The target is the iron-only hydrogenase system regulator from Bacillota, possibly just one domain of it.

Target sequence: MECNIMVVRIGERLGTSPKAQEVLSRFGCSIRARLGLHEAGDECSDEGVLILQLTGEKAEMKALEAALNKLESVKAKLVTLD

Starting nanobody binder, numbered sequentially like the target: DVQLVESGGGLVQPGGSLRLSCAASESIAGIEHMAWYRQGPGEQRELVAVIDVDGVAHYADSVKGRFTISRDNAKNMVYLLMSNLRPEDTAVYYCNRLHGTPWGQGTQVTVSS

Modelled complex:
């Protein structure tokens, strides 16, 4: 059984976080859990790390990865543990 | 609501090929992801392939290397080229935008010797 995690870094560019949230909403059925991490002491920043636990078809996970990576100042990487 | 009409299904022998077509009633040019799904007997509908506006495609592992999704935004068409078909590919095939509703009638693909 595969464990699929996506690590997403969201930069501080104005408007990046709302654009990332729009992408995530399009793929909401594939996201079992999400965890947001911010730099210590910087809770007002748009910059952060998002950890997504994914479920479903690999094709959809790859589509999410690609969609996030199209955004300026966003890097996403799918990690599969079996 | 976008109306979706799937076609091109039929009875085919193992190893055969089919090309499915999906005609949309409205423009798909603004829809970021179009997809093909399938539903086998007694099974839930599953994603088979997805393609974005830039033509980048992703596939379920079960069909990778055998199926090709494409889209023609000018004609409001989405296609699925299926090659080297297997009995396990037997299903009703549906197109939609990713996670979209409502569903069309689908087109039946039956792979049997």
């Amino acid at each position: 059984m595969e464990c699929n995690i996506m690590v997403v870094r969201i930069g501080e560019r104005l408007g990046t976080s709302p654009k990332a949230q729009e992408v995530l909403s399009r793929f909401g059925c594939s996201i079992r859990a999400r965890l947001g991490l911010h730099e210590a002491g910087d809770e007002c920043s748009d910059e952060g790390v998002l950890i997504l636990q994914l479920t479903g078809e690999k094709a959809e996970m790859k589509a999410l990865e690609a969609a996030l990576n199209k955004l300026e100042s966003v890097k996403a990487k799918l990690v599969t543990l079996d | 609501d976008v109306q979706l009409v799937e076609s091109g299904g039929g009875l085919v022998q193992p190893g055969g090929s089919l090309r499915l077509s999906c005609a949309a009633s409205e423009s798909i040019a603004g829809i970021e992801h179009m997809a093909w799904y399938r539903q086998g007997p007694g099974e839930q509908r599953e994603l088979v392939a997805v393609i974005d506006v830039d033509g980048v495609a992703h596939y379920a592992d079960s069909v990778k290397g055998r199926f090709t999704i494409s889209r023609d935004n000018a004609k409001n068409m989405v296609y699925l080229l299926m090659s080297n078909l297997r009995p396990e590919d037997t299903a009703v095939y549906y197109c939609n935008r990713l996670h979209g509703t409502p569903w069309g009638q689908g087109t039946q693909v039956t792979v049997s010797s």

Every structure here, and every gain, loss or tie in binding, was computed rather than measured.

With H33G in place, the binder appeared in the model to underperform its parent, the best design so far. H33, in the binder's CDR1, had packed against the target's helical F27. Glycine has no side chain to cover that aromatic ring, which may explain why no reliable pose emerged.

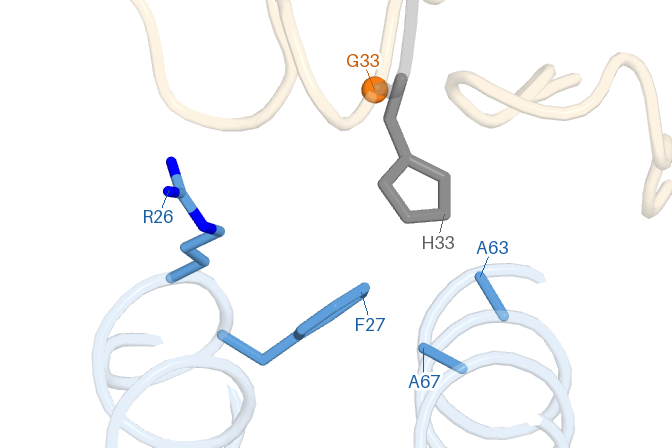
H33G near target R26, F27, A63 and A67, with the old side chain gray, the new one orange and target residues blue. In every panel, a dashed line is a polar contact in that particular model; a bond that most other predictions lack is treated as absent in the text.

After D52Q, the binder was predicted to hold the target more loosely than the parent did. D52, in CDR2, had formed a salt bridge with the target's K70. Glutamine can hydrogen-bond but has no charge to offer a lysine, and the candidate could not be placed with confidence.

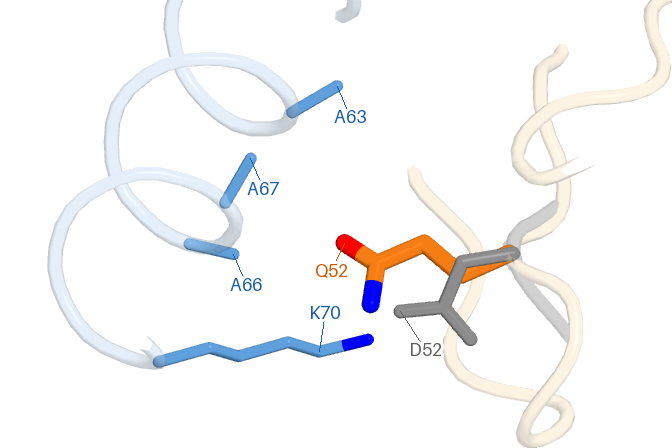
D52Q laid onto the parent's pose, near target A63, A66, A67 and K70.

In predicted binding to the target, E32N with H33Y made the binder inferior to the parent. In CDR1, E32 had rested against target R26 and paired with target K70, while H33 lay against F27. The swaps removed a charge and enlarged a ring together. The pose became uncertain, and either could have been responsible.

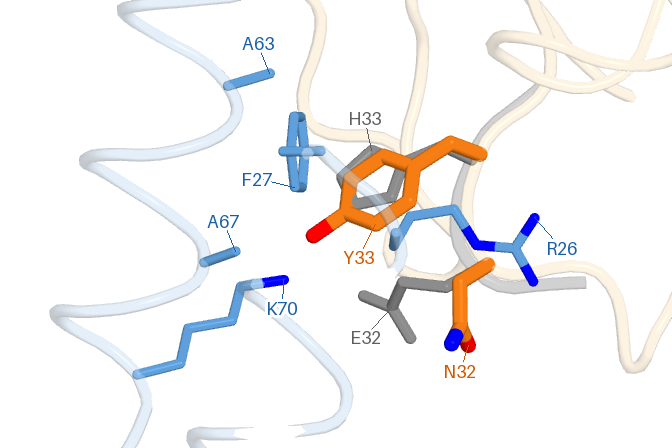
E32N and H33Y near target R26, F27 and K70.

According to the structural model, D52G decreased binding. Glycine gave up the salt bridge to target K70, and no dependable pose remained. Since a small replacement had now fared worse too, lost charge seemed a likelier explanation than crowding.

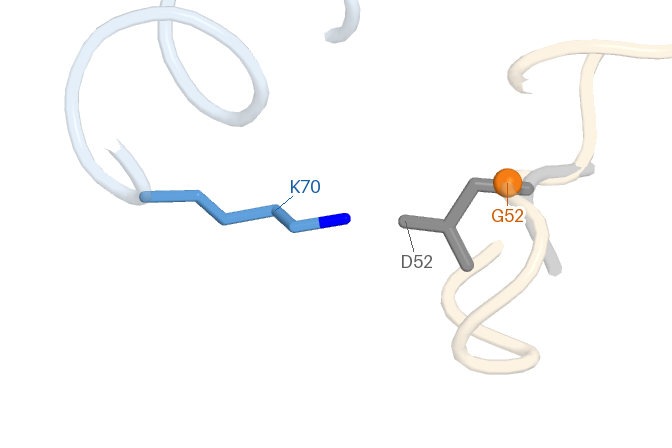
D52G beside target K70.

In simulations of the complex, the D52F candidate was predicted to bind less favorably than the parent. Its placement was again uncertain. An aromatic ring can lie against a lysine, but here it was apparently no substitute for the carboxylate facing target K70.

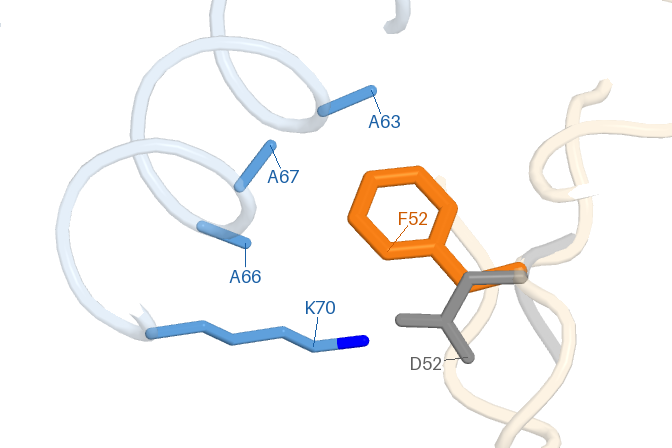
D52F laid onto the parent's pose, near target A63, A66, A67 and K70.

With Y59Q in place, the binder appeared to match the parent's predicted binding. The binder's Y59, in CDR2, had only grazed the target's A59, and glutamine did the same, suggesting that the ring contributed little. Binder V50 gained packing against that alanine without evident benefit.

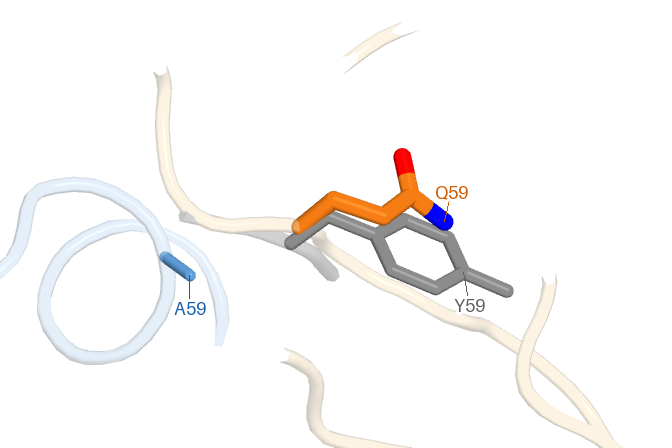
Binder Y59Q beside target A59.

After E32A and Y59N, the modelled binder held on about as tightly as the parent. A32 still packed against target R26 but could not pair with K70, while N59 merely brushed target A59. Unless the swaps offset each other, the salt bridge from position 32 was dispensable.

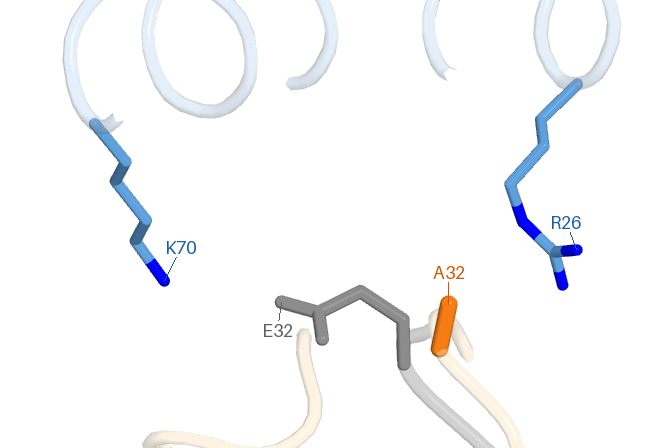
E32A near target R26 and K70.

E32Q with L98I left the binder on par with the parent in expected binding. Q32 likewise kept the contact with target R26 and lost the bridge to K70. In CDR3, isoleucine packed against target F27 as leucine had, consistent with either hydrophobic side chain suiting that ring.

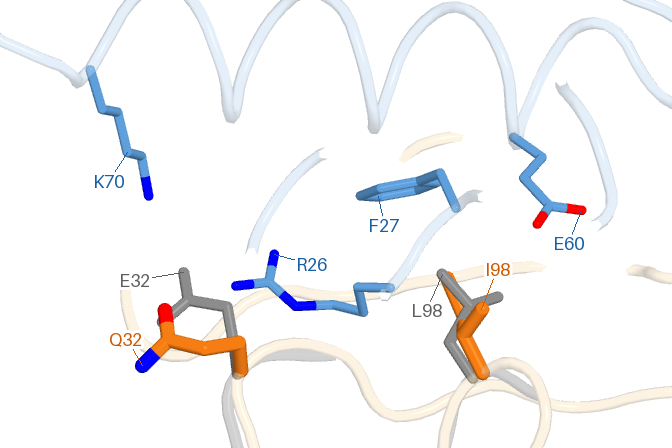
E32Q and L98I near target R26, F27, E60 and K70.

According to the model, L98R decreased binding. It replaced the hydrophobic partner of target F27 with a long, charged side chain, and no trustworthy pose resulted. Burying that charge was probably costly, even with the target's E60 nearby.

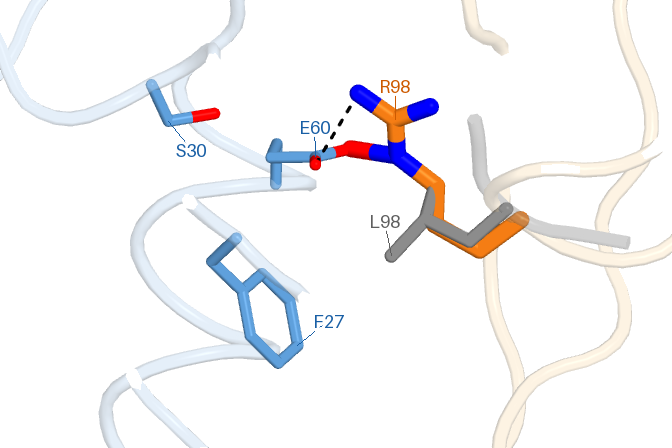
L98R near target F27, S30 and E60.

In simulations, the candidate carrying V50I and H99N was predicted to bind more favorably than the parent. In CDR2, V50 had barely reached target A59 and A63, whereas the larger isoleucine packed against A63. In CDR3, H99 had lain against target C29 and E60 and hydrogen-bonded to E60. N99 kept the C29 contact and hydrogen-bonded to the backbone of target R26, a residue that binder L98 now also packed against. Better filling or the new hydrogen bond could have helped, but the swaps were not tested separately. Both were carried into the new parent.

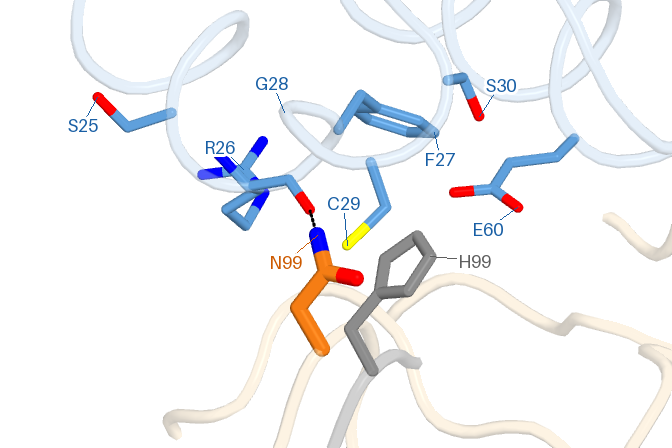
H99N near target R26, F27, C29 and E60.

With D52E and Y59W in place, the binder appeared to fall short of this parent's predicted binding. D52 had bridged to target K70 and Y59 had skimmed target A59, but the candidate had no reliable pose. Glutamate kept the charge, so its extra length may have been unsuitable, although the bulky tryptophan could equally have been at fault.

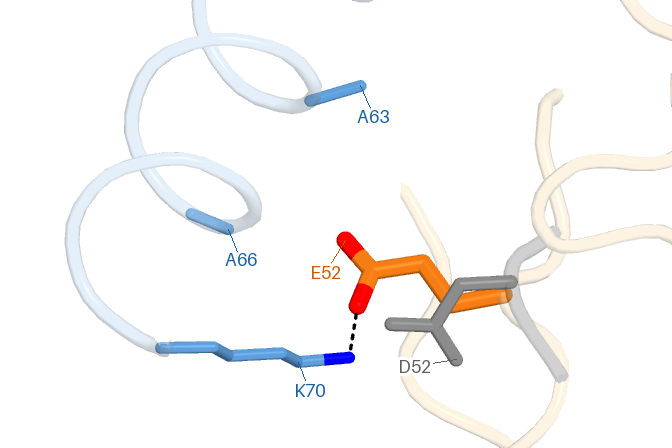
D52E near target A63, A66 and K70.

After E32I, the binder was predicted to hold on far more loosely than the parent, and it could not be placed reliably. E32 had contacted target R26 and bridged to K70, but candidates with alanine or glutamine had tolerated losing that bridge in the earlier parent. Isoleucine's branching near the backbone may have disturbed CDR1, though the contacts did not explain so large a drop.

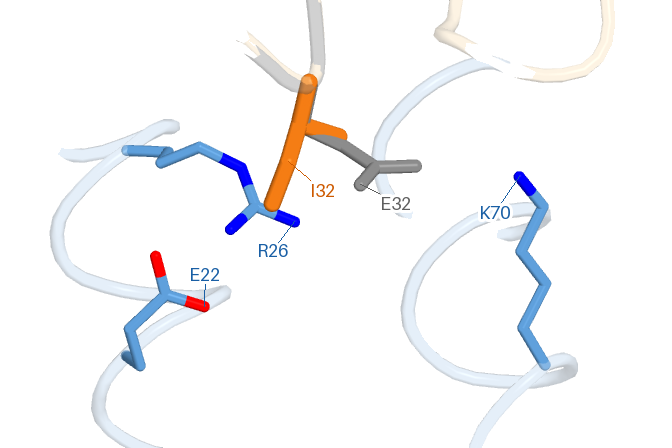
E32I laid onto the parent's pose, near target E22, R26 and K70.

In terms of computed binding, D52S made the binder inferior to the parent. Serine made only glancing contact with target K70, in place of a salt bridge, and binder L98 lost its packing against target R26. A small polar group apparently could not stand in for the charge.

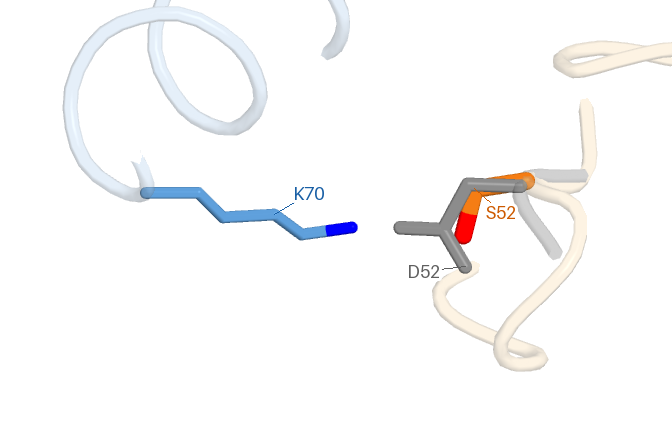
D52S beside target K70.

According to the structural model, Y59P increased binding. Proline, like tyrosine, hardly touched target A59. Elsewhere, binder I50 gained packing against target E60, while L98 lost its contact with R26. Proline restricts the backbone and may have settled CDR2 into a useful shape, but its own contacts did not account for the gain. This candidate became the parent.

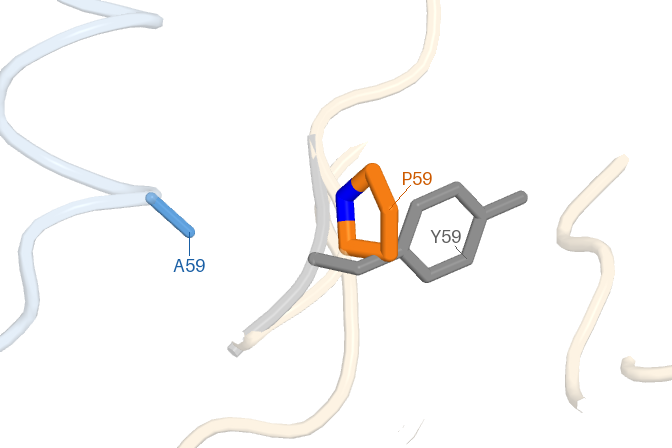
Binder Y59P beside target A59.

In simulations, the H33E candidate was predicted to bind more favorably than the parent. By this stage, H33 hydrogen-bonded to target R26 as well as packing against F27. Glutamate kept the F27 contact and turned the hydrogen bond into a salt bridge. It probably suited this spot because its methylene groups could lie against the ring while its charged tip met the arginine. E33 was carried forward.

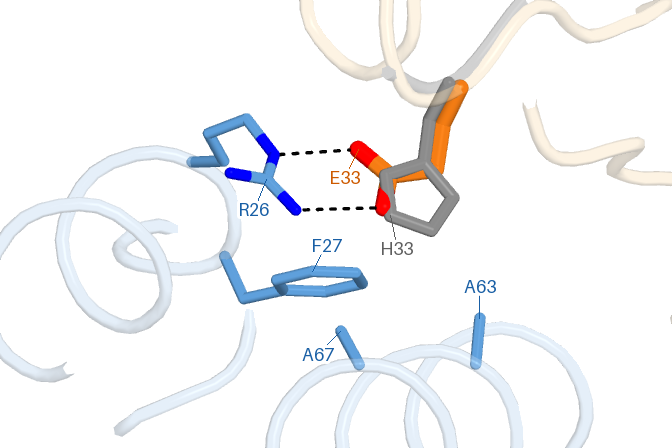
H33E near target R26, F27, A63 and A67.

With E33D and H58Y in place, the binder appeared in the model to underperform the new parent. D33 lost both the R26 bridge and the F27 packing, and only brushed target K62 and A66, suggesting a shifted pose. In CDR2, H58 had packed against target A59 and A63, whereas tyrosine lay against A59 and K62. Aspartate may have been too short, but the tyrosine could also have moved the binder.

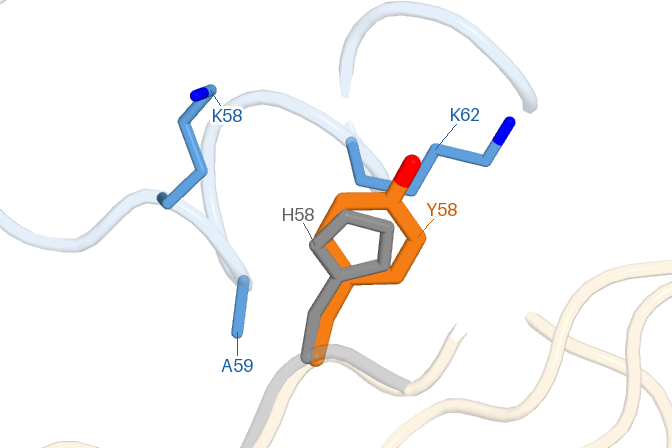
H58Y near target K58, A59 and K62, with the parent laid onto the new pose.

After E33Y, the binder's predicted hold was far looser than the parent's. Tyrosine packed against both target R26 and F27 but formed no salt bridge. Contact with the same two residues apparently could not make up for the missing charge.

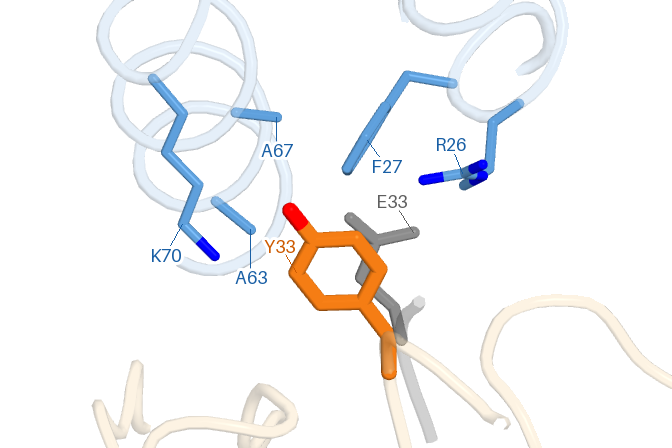
E33Y near target R26, F27 and K70.

E33L with D54Y made the binder far inferior to the parent in predicted binding. L33 kept the packing against target F27 but lost the bridge to R26. In CDR2, D54 had formed a salt bridge with target K70, whereas tyrosine only rested against it. Losing two charge pairs plausibly explained the drop, though each swap's share was unknown.

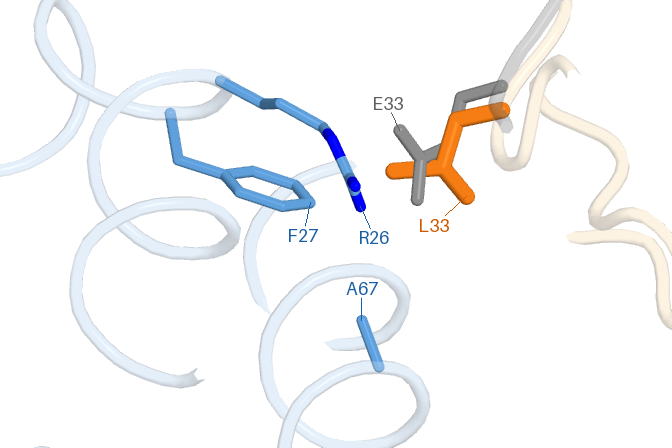
E33L near target R26, F27 and A67.

According to the model, H58S decreased binding, and the parent was retained. Histidine had covered target A59 and A63, but serine reached only A59. The small side chain probably left part of this alanine-rich helix face uncovered.

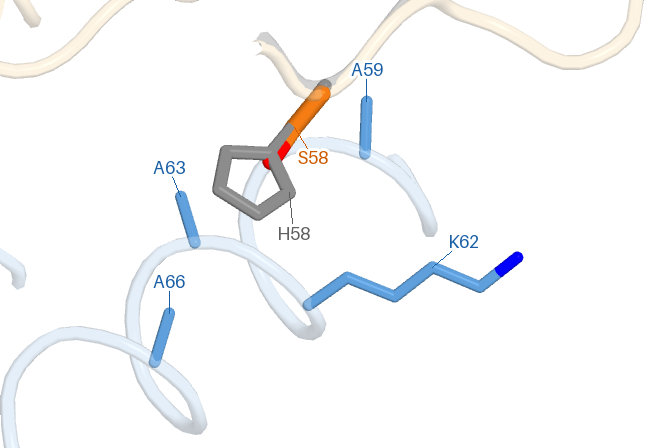
H58S near target A59, K62, A63 and A66.

The best design overall carried H33E, V50I, Y59P and H99N. It was predicted to bind far better than the starting binder, with moderate confidence in the modelled interface.

Final sequence: DVQLVESGGGLVQPGGSLRLSCAASESIAGIEEMAWYRQGPGEQRELVAIIDVDGVAHPADSVKGRFTISRDNAKNMVYLLMSNLRPEDTAVYYCNRLNGTPWGQGTQVTVSS

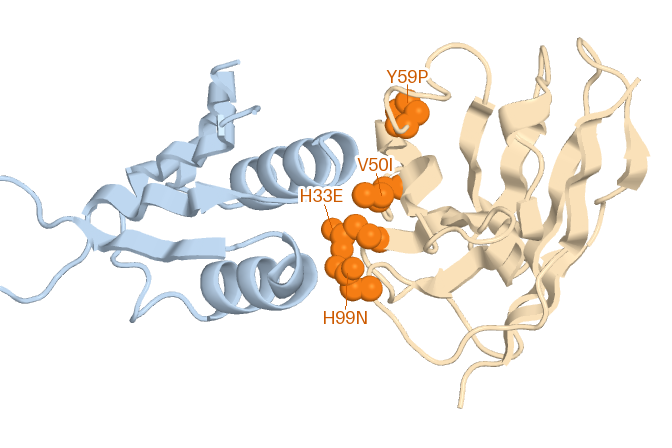
The final complex, with the target pale blue, the binder pale orange and side chains that differ from the start shown as orange spheres.

Against this target, the predictions favored acidic side chains facing two basic residues on its helices. Glutamate at binder position 33 paired with target R26 while packing against F27, and aspartates at 52 and 54 paired with target K70. Every candidate that changed D52 fared worse, while D54 was changed only alongside another swap.

Around those charges, the predictions favored close packing: leucine or isoleucine at binder 98 against target F27, isoleucine at 50 against E60 and A63, and histidine at 58 against A59 and A63. In the final model, binder N99 touched target C29 and hydrogen-bonded to both E60 and the R26 backbone, though its benefit was never separated from that of I50. Proline at binder 59 seemed to help indirectly. In the framework, L47 packed against target E57 and E60, and E46 sat near the like-charged E57, but neither binder position was tested.

The predictions argued against removing the charge at binder 52, or placing glycine or tyrosine at 33, serine at 58, arginine at 98 or isoleucine at 32. Not every salt bridge appeared essential, since the one from position 32 could be spared, but extra packing did not make up for the one lost at 33.